Mutational analysis of an antibody Fv designed against an HMA domain-containing protein

Target, an HMA domain-containing protein from a Planctomycetota bacterium (possibly a single domain): MSIYKLTNLESNTPKKEQEKLSSALNKLSGVTSSKLSPERKEFSLECSGTAPSFDAVKSACTGAGFQLQPQADKQPQGQQQKQK

Starting Fv, numbered sequentially along each chain: VH: QVQLQESGPGLVKPSETLSLTCTVSGGSISSSNYYWGWIRQPPGKGLEWIGSIYYSGSTYYNPSLKSRVTISVDTSKNQFSLKMNSMTAADTAVYYCARLIPQQIIFDLPRPKIFIDYWGQGTLVTVSS VL: QSALTQPPSVSGAPGQRVAISCTGSSANIGDDNLVHWYQQLPRTAPKLLIYGTSKRASGVPDRFSGSQSGTSASLVITGLQPEDEADYFCQSNDDSLHAAVFGTGTKVTVL

Predicted structure:
Amino acid sequence: MSIYKLTNLESNTPKKEQEKLSSALNKLSGVTSSKLSPERKEFSLECSGTAPSFDAVKSACTGAGFQLQPQADKQPQGQQQKQK
Amino acid sequence: QVQLQESGPGLVKPSETLSLTCTVSGGSISSSNYYWGWIRQPPGKGLEWIGSIYYSGSTYYNPSLKSRVTISVDTSKNQFSLKMNSMTAADTAVYYCARLIPQQIIFDLPRPKIFIDYWGQGTLVTVSS
Amino acid sequence: QSALTQPPSVSGAPGQRVAISCTGSSANIGDDNLVHWYQQLPRTAPKLLIYGTSKRASGVPDRFSGSQSGTSASLVITGLQPEDEADYFCQSNDDSLHAAVFGTGTKVTVL
């Protein structure tokens, strides 16, 4: 289970928009379930096998109108390759 | 590995109540990750979702059947059950119990969207006088 | 009337490609409602084949693939094998009916 934070998920975000986000996440390889917690500005993913890359998760969020917060431990951009 | 086994009578008289039990083995019914459900299939026909239950006792029913369906869970026996009142010939079907994955969990949304990852082998229930 | 419509049957010779459509509505197939697929061999229970539109369940060969566009979904079987002869059902969740809904079913015959 992986936990992710969003900048623009709010307690009053319409349920239909939350369902759109959840469906986009559930299309990602390895994901079996998603749980949205708007009061924490979070979601978590249950995965079978290999979890999706951070970039894949970010793209799914952007496509659904949400912005994924950067990783807390940032590396200089030239050294941080897209992993996974 | 999780296995699901239906048990109950194969013959029910019209107007009587169907009672089926599903025994879960190889895993716990008290998992926060799963719902438990009943699906039926009339002979030679398609599939119909009857309802679902979470191990805490929360139930979700197909609105077309809700008035005559009760699903319950007994965590101490690792079982869940179906009761369906007022049976008619149209209710003749193979009844499956199933493990359901809640594809999405959204706070304050009362019913998750699901798919089925394990099915029982099914039990034929015939409604006949 | 079923909420999801499938052709009653499709057929192909071994090694051929067959495709099964699943047609719904905006209430049950779209950005917020994904399609899942089950295989039912004769006289057996259904088995999960595809979930979340395109993901194969454990042990399902890569000759099975799923896709979804608009209010429709498709299951494609390439390299058709005799053991693929079965009934196939699509399934989604319907926002108007507040229910999980299944397609009408498609019998695949291997010639």

All structures were predicted, and every binding outcome was computed from them rather than measured.

Trial 1. Light-chain L34→V shortened a CDR-L1 residue that rested against target S23, N26 and K27. Were the binder to adopt it, no appreciable change in binding would be expected, so the starting design remained the baseline. Valine made no stable contact and heavy-chain K113 lost its salt bridge to target E19, but light-chain D31 gained one to target K27, perhaps compensating.

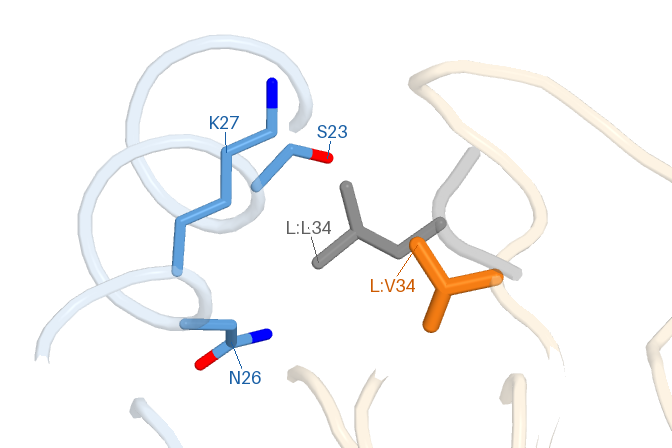
Light-chain L34→V beside target S23, N26 and K27, with the old side chain gray, the new one orange and target residues blue. These views use one predicted model apiece and draw its polar contacts as dashes; some don't hold up in repeat predictions, and the text doesn't count them.

Trial 2. Heavy-chain N33→E placed an acid at a CDR-H1 position that grazed target E46. The variant was predicted to underperform the baseline by a wide margin and was dropped. It could not be placed reliably on the target, possibly because the two glutamates repelled each other.

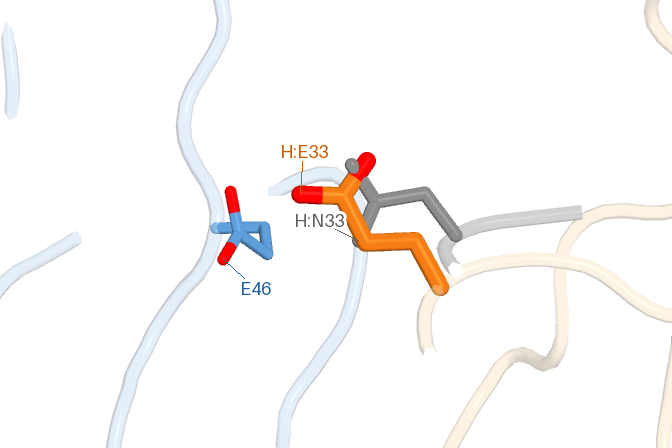
Heavy-chain N33→E with target E46.

Trial 3. Heavy-chain Q104→Y/I105→F was combined with light-chain H98→D. In CDR-H3, Q104 touched target E19 and hydrogen-bonded to S22, while I105 paired with the backbone of target S34 and L36 and lay against K35. H98, in CDR-L3, had no persistent contact. The set appeared to compromise predicted binding severely and was discarded. No dependable complex emerged, and no single mutation could be blamed.

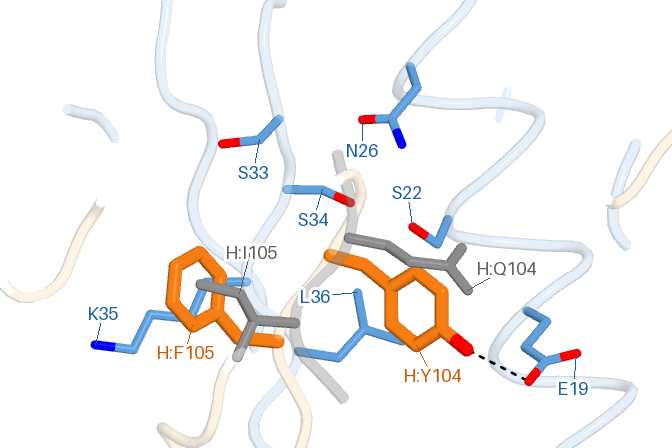
Heavy-chain Q104→Y/I105→F with target E19, S22 and S34 to L36.

Trial 4. Heavy-chain Q104→Y/I105→F/L109→K joined the same CDR-H3 pair to a change at L109, which leaned on target E19. With these mutations, binding was expected to improve, and the variant became the baseline. Y104 contacted target E19, S22 and L36, F105 preserved the strand pairing, and K109 made no lasting contact. Hydrogen bonds formed from heavy-chain N33 to target K35 and from heavy-chain Q103 to target S22 and S23, although some neighbouring contacts lapsed. The rings may have filled the site better, but their contribution was not isolated. The contrast with trial 3 suggested that light-chain H98→D hurt, heavy-chain L109→K helped, or both.

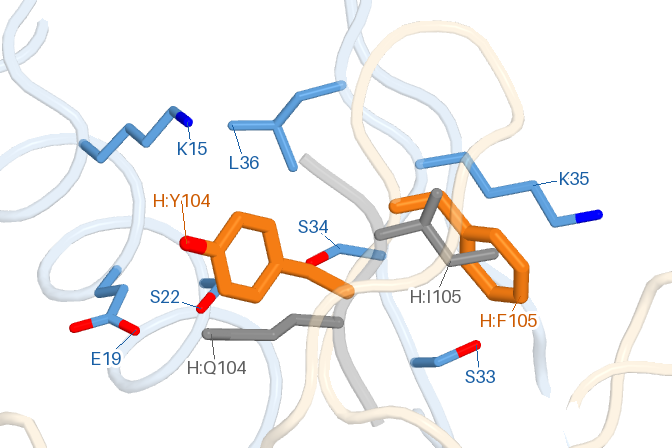
Heavy-chain Q104→Y/I105→F with target K15, E19, S22 and S33 to L36.

Trial 5. Light-chain Y51→L replaced a framework tyrosine lying against target T32. Its predicted standing was far below the baseline, which was retained. The bound orientation was uncertain, suggesting that branched leucine substituted poorly for the flat ring.

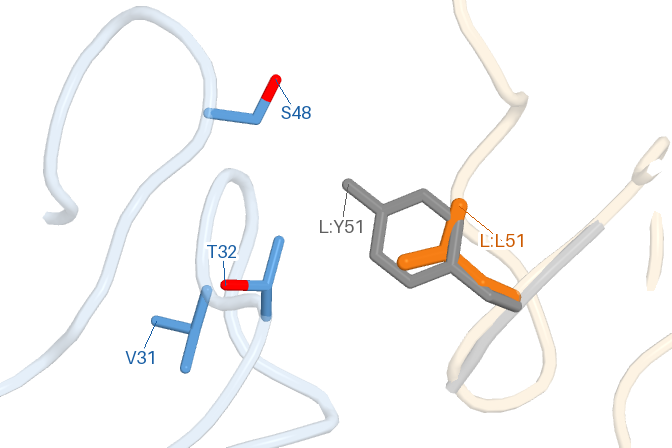
Light-chain Y51→L laid onto the baseline pose, with target V31, T32 and S48.

Trial 6. Heavy-chain Y104→F removed the hydroxyl from the ring contacting target E19, S22 and L36. This appeared to weaken modelled binding and was not kept. Phenylalanine no longer reached target L36, and heavy-chain Q103 lost its hydrogen bonds to target S22 and S23. The hydroxyl may have helped seat the loop on this polar helix.

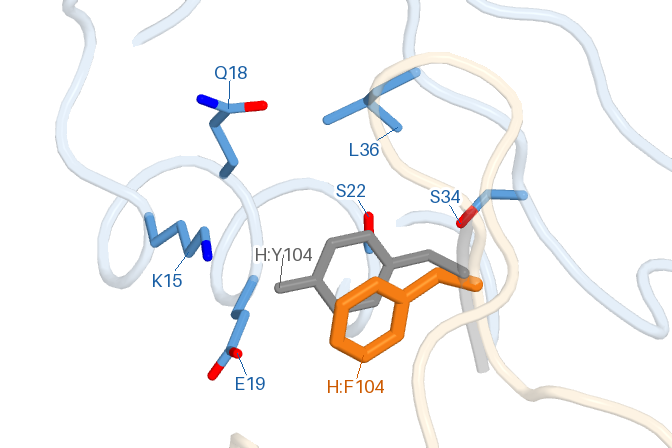
Heavy-chain Y104→F with target E19, S22 and L36.

Trial 7. Heavy-chain R111→G removed a positive CDR-H3 side chain close to target K15. A binder carrying it was predicted to bind much better, and it became the baseline. Glycine made no stable contact, but the backbones of heavy-chain P102 and Q103 gained hydrogen bonds to target S33, and heavy-chain I106 regained target Q18. Relief of charge repulsion was a likely cause, possibly aided by greater loop flexibility.

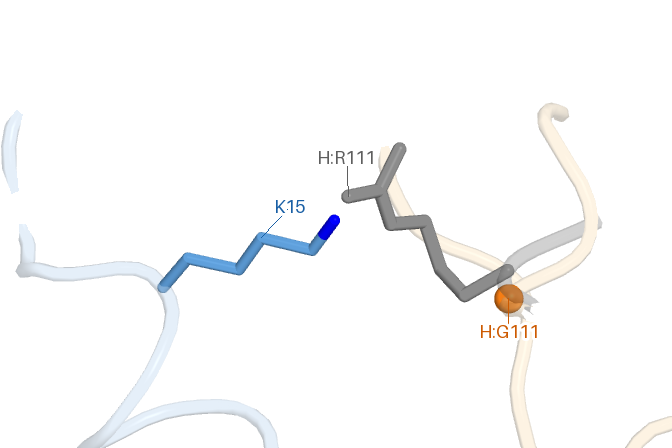
Heavy-chain R111→G with target K15.

Trial 8. Light-chain L34→T/G52→N/K55→R altered CDR-L1 and CDR-L2. L34 rested on target N26 and K27, which G52 only brushed, while K55 touched target S29 and hydrogen-bonded to the backbone of N26, L28 and V31. Against the baseline, the set fell far short in prediction and was rejected. N52 bonded to the backbone of target N26 and V31, but T34 kept only target K27 and R55 engaged only target S29. The salt bridge from heavy-chain K113 to target E19 also broke. Losing the lysine's hold on the target loop may have mattered, although this was not tested alone.

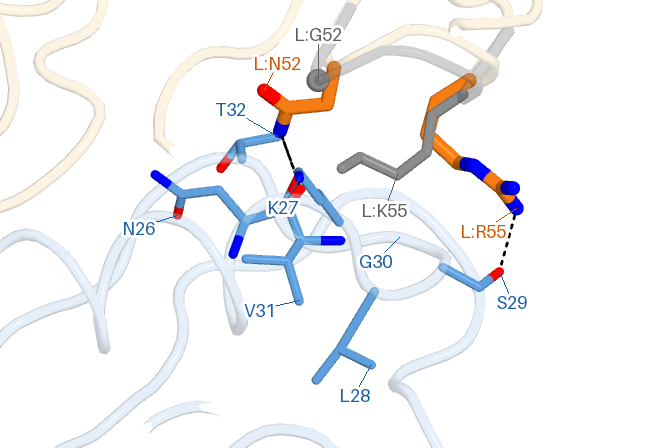
Light-chain G52→N/K55→R with target N26 to T32.

Trial 9. Light-chain G52→N alone added an amide where glycine skimmed target N26 and K27. It appeared roughly neutral for predicted binding, and the baseline stood. Asparagine touched target N26 and bonded to the backbone of V31 and T32, while light-chain K55 exchanged target V31 for K27 and heavy-chain bonds to target S33 disappeared. Gains and losses plausibly cancelled, which pointed to the other mutations, or the combination, as the problem in trial 8.

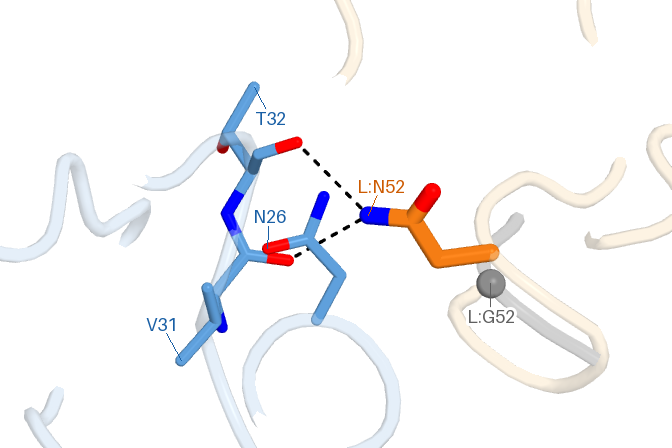
Light-chain G52→N with target N26, V31 and T32.

Trial 10. Heavy-chain I106→L moved the branch point of a CDR-H3 side chain touching target Q18 and P38. The expected result was a large loss of binding, so isoleucine stayed. Leucine retained only target P38, suggesting that shape mattered here beyond hydrophobicity.

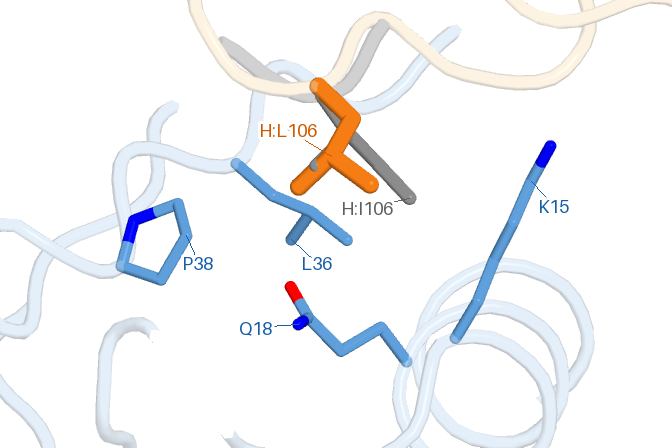
Heavy-chain I106→L with target K15, Q18, L36 and P38.

Trial 11. Heavy-chain I101→H/F115→T was combined with light-chain Y51→T. Y51 lay against target T32, which both CDR-H3 residues grazed, and I101 also brushed target S33. The variant was computed to trail the baseline badly and was dropped. No reliable complex was obtained. The more polar residues may have dismantled the packing around target T32, but their effects could not be separated.

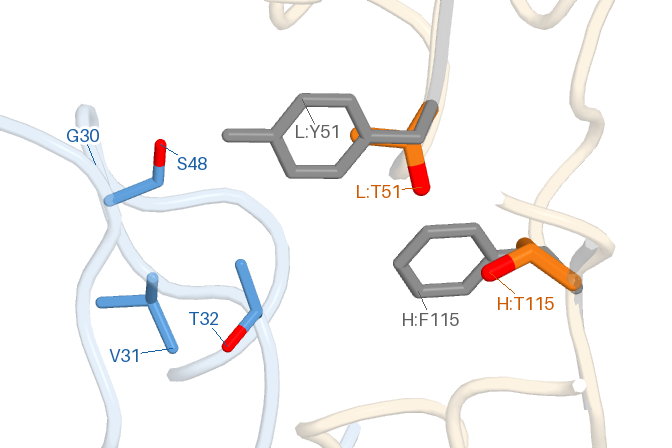
Light-chain Y51→T and heavy-chain F115→T laid onto the baseline pose, with target G30 to T32 and S48.

Trial 12. Light-chain Y51→L, at the contact with target T32, was repeated on the baseline that now carried heavy-chain G111. It again appeared to reduce predicted binding sharply and was rejected. Leucine still touched target T32, but heavy-chain K113 lost its salt bridge to target E19. Contact alone seemed insufficient, and the tyrosine may also have supported CDR-H3.

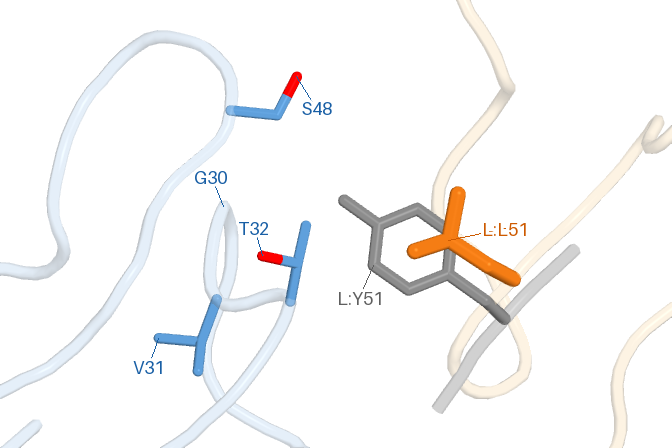
Light-chain Y51→L with target G30, V31, T32 and S48.

Trial 13. Heavy-chain Y104→K replaced a tyrosine that lay against target E19 and S22 and by now hydrogen-bonded to E19. With lysine there, binding was predicted to fall steeply, and the baseline was kept. The variant had no trustworthy bound structure. Together with trial 6, this suggested that both ring and hydroxyl contributed, and that a charge complementary to target E19 could not replace them.

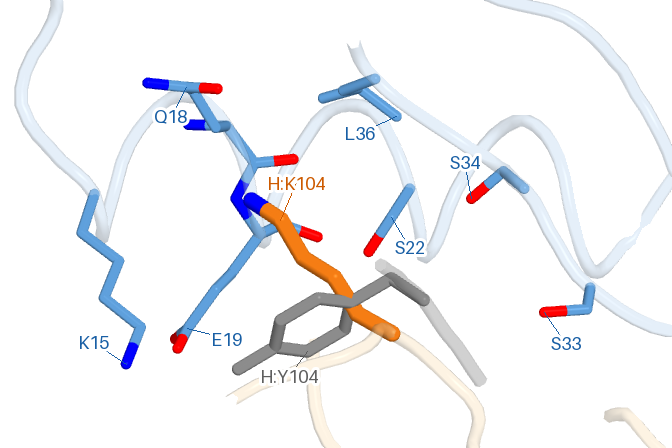
Heavy-chain Y104→K laid onto the baseline pose, with target K15, E19, S22 and L36.

Trial 14. Heavy-chain D108→G removed a CDR-H3 acid that had no persistent target contact. The variant was predicted to outperform the baseline and replaced it. Glycine made no stable contact either, and the contacts did not explain the gain. A change in loop flexibility or charge may have contributed.

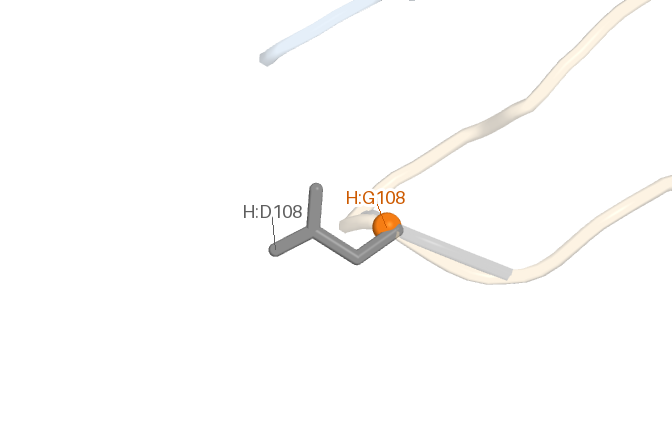
Heavy-chain D108→G, with no target residue near enough to be drawn.

Trial 15. Heavy-chain N33→R/F105→R was combined with light-chain L34→F. N33 hydrogen-bonded to target K35, F105 lay against that lysine while pairing with its strand, and L34 touched target N26 and K27. The set appeared to impair computed binding greatly and was discarded. Its placement on the target was unresolved. Repulsion between the arginines and target K35 was plausible, as was crowding by the phenylalanine.

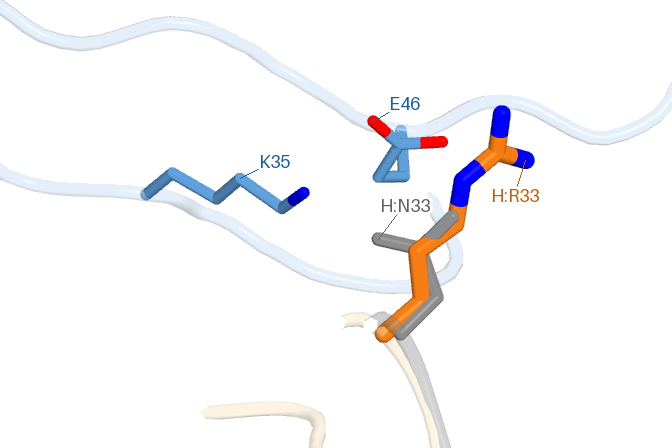
Heavy-chain N33→R laid onto the baseline pose, with target K35 and E46.

Trial 16. Heavy-chain Q103→Y/F105→M/I106→V changed the strand-pairing stretch of CDR-H3. Q103 hydrogen-bonded to target S22, S23, N26, S33 and S34, F105 engaged target S34 to L36, and I106 touched target Q18 and P38. Were the binder to take on all three, a large loss of binding would be expected, so none was retained. No convincing pose was found. Loss of the glutamine's side-chain bonds or reduced packing could have been responsible.

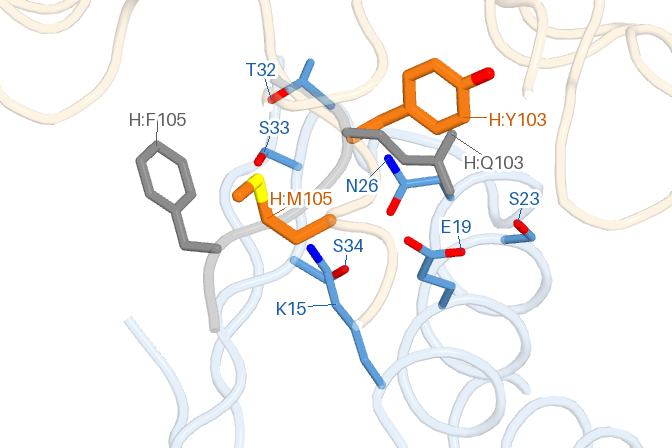
Heavy-chain Q103→Y/F105→M laid onto the baseline pose, with target S23, N26, S33 and S34.

The best design came from trial 14 and carried heavy-chain Q104→Y/I105→F/D108→G/L109→K/R111→G. It had a confidently modelled interface and was predicted to bind far better than the starting Fv.

Final sequence: VH: QVQLQESGPGLVKPSETLSLTCTVSGGSISSSNYYWGWIRQPPGKGLEWIGSIYYSGSTYYNPSLKSRVTISVDTSKNQFSLKMNSMTAADTAVYYCARLIPQYFIFGKPGPKIFIDYWGQGTLVTVSS VL: QSALTQPPSVSGAPGQRVAISCTGSSANIGDDNLVHWYQQLPRTAPKLLIYGTSKRASGVPDRFSGSQSGTSASLVITGLQPEDEADYFCQSNDDSLHAAVFGTGTKVTVL

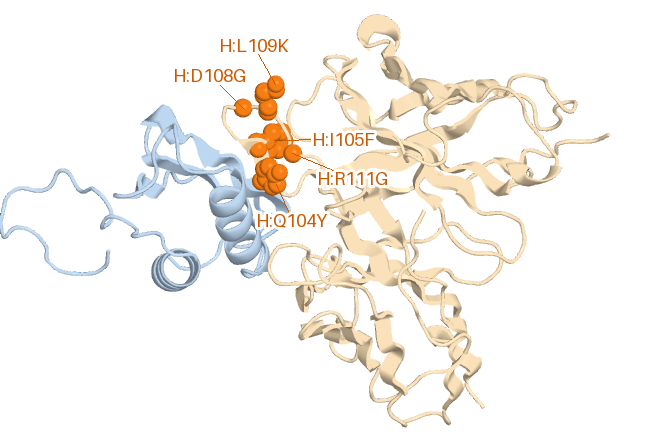
The final complex, with the target pale blue, the binder pale orange and side chains that differ from the start as orange spheres.

Overall, the predictions favored a CDR-H3 whose backbone, at heavy-chain Q103, F105 and F107, paired with the target strand at S34 and L36. The favored heavy-chain side chains were an amide at 103 for target S22 and S23, tyrosine at 104 for target E19, a hydrophobic residue at 105 against target K35, and isoleucine at 106 for target Q18 and P38. Heavy-chain F107 covered target S11, P38 and E39, while heavy-chain N33 and K113 supplied polar partners for target K35 and E19, respectively. Glycine was preferred to the original charged residues at heavy-chain 108 and 111.

On the light chain, the predictions favored keeping Y51 against target T32 and, less certainly, K55 against the target backbone from N26 to V31. Valine at 34 and asparagine at 52 were each tolerated. They disfavored like charges near target K15 or E46, and even conservative replacements of heavy-chain Y104 and I106 or loss of the ring at light-chain Y51.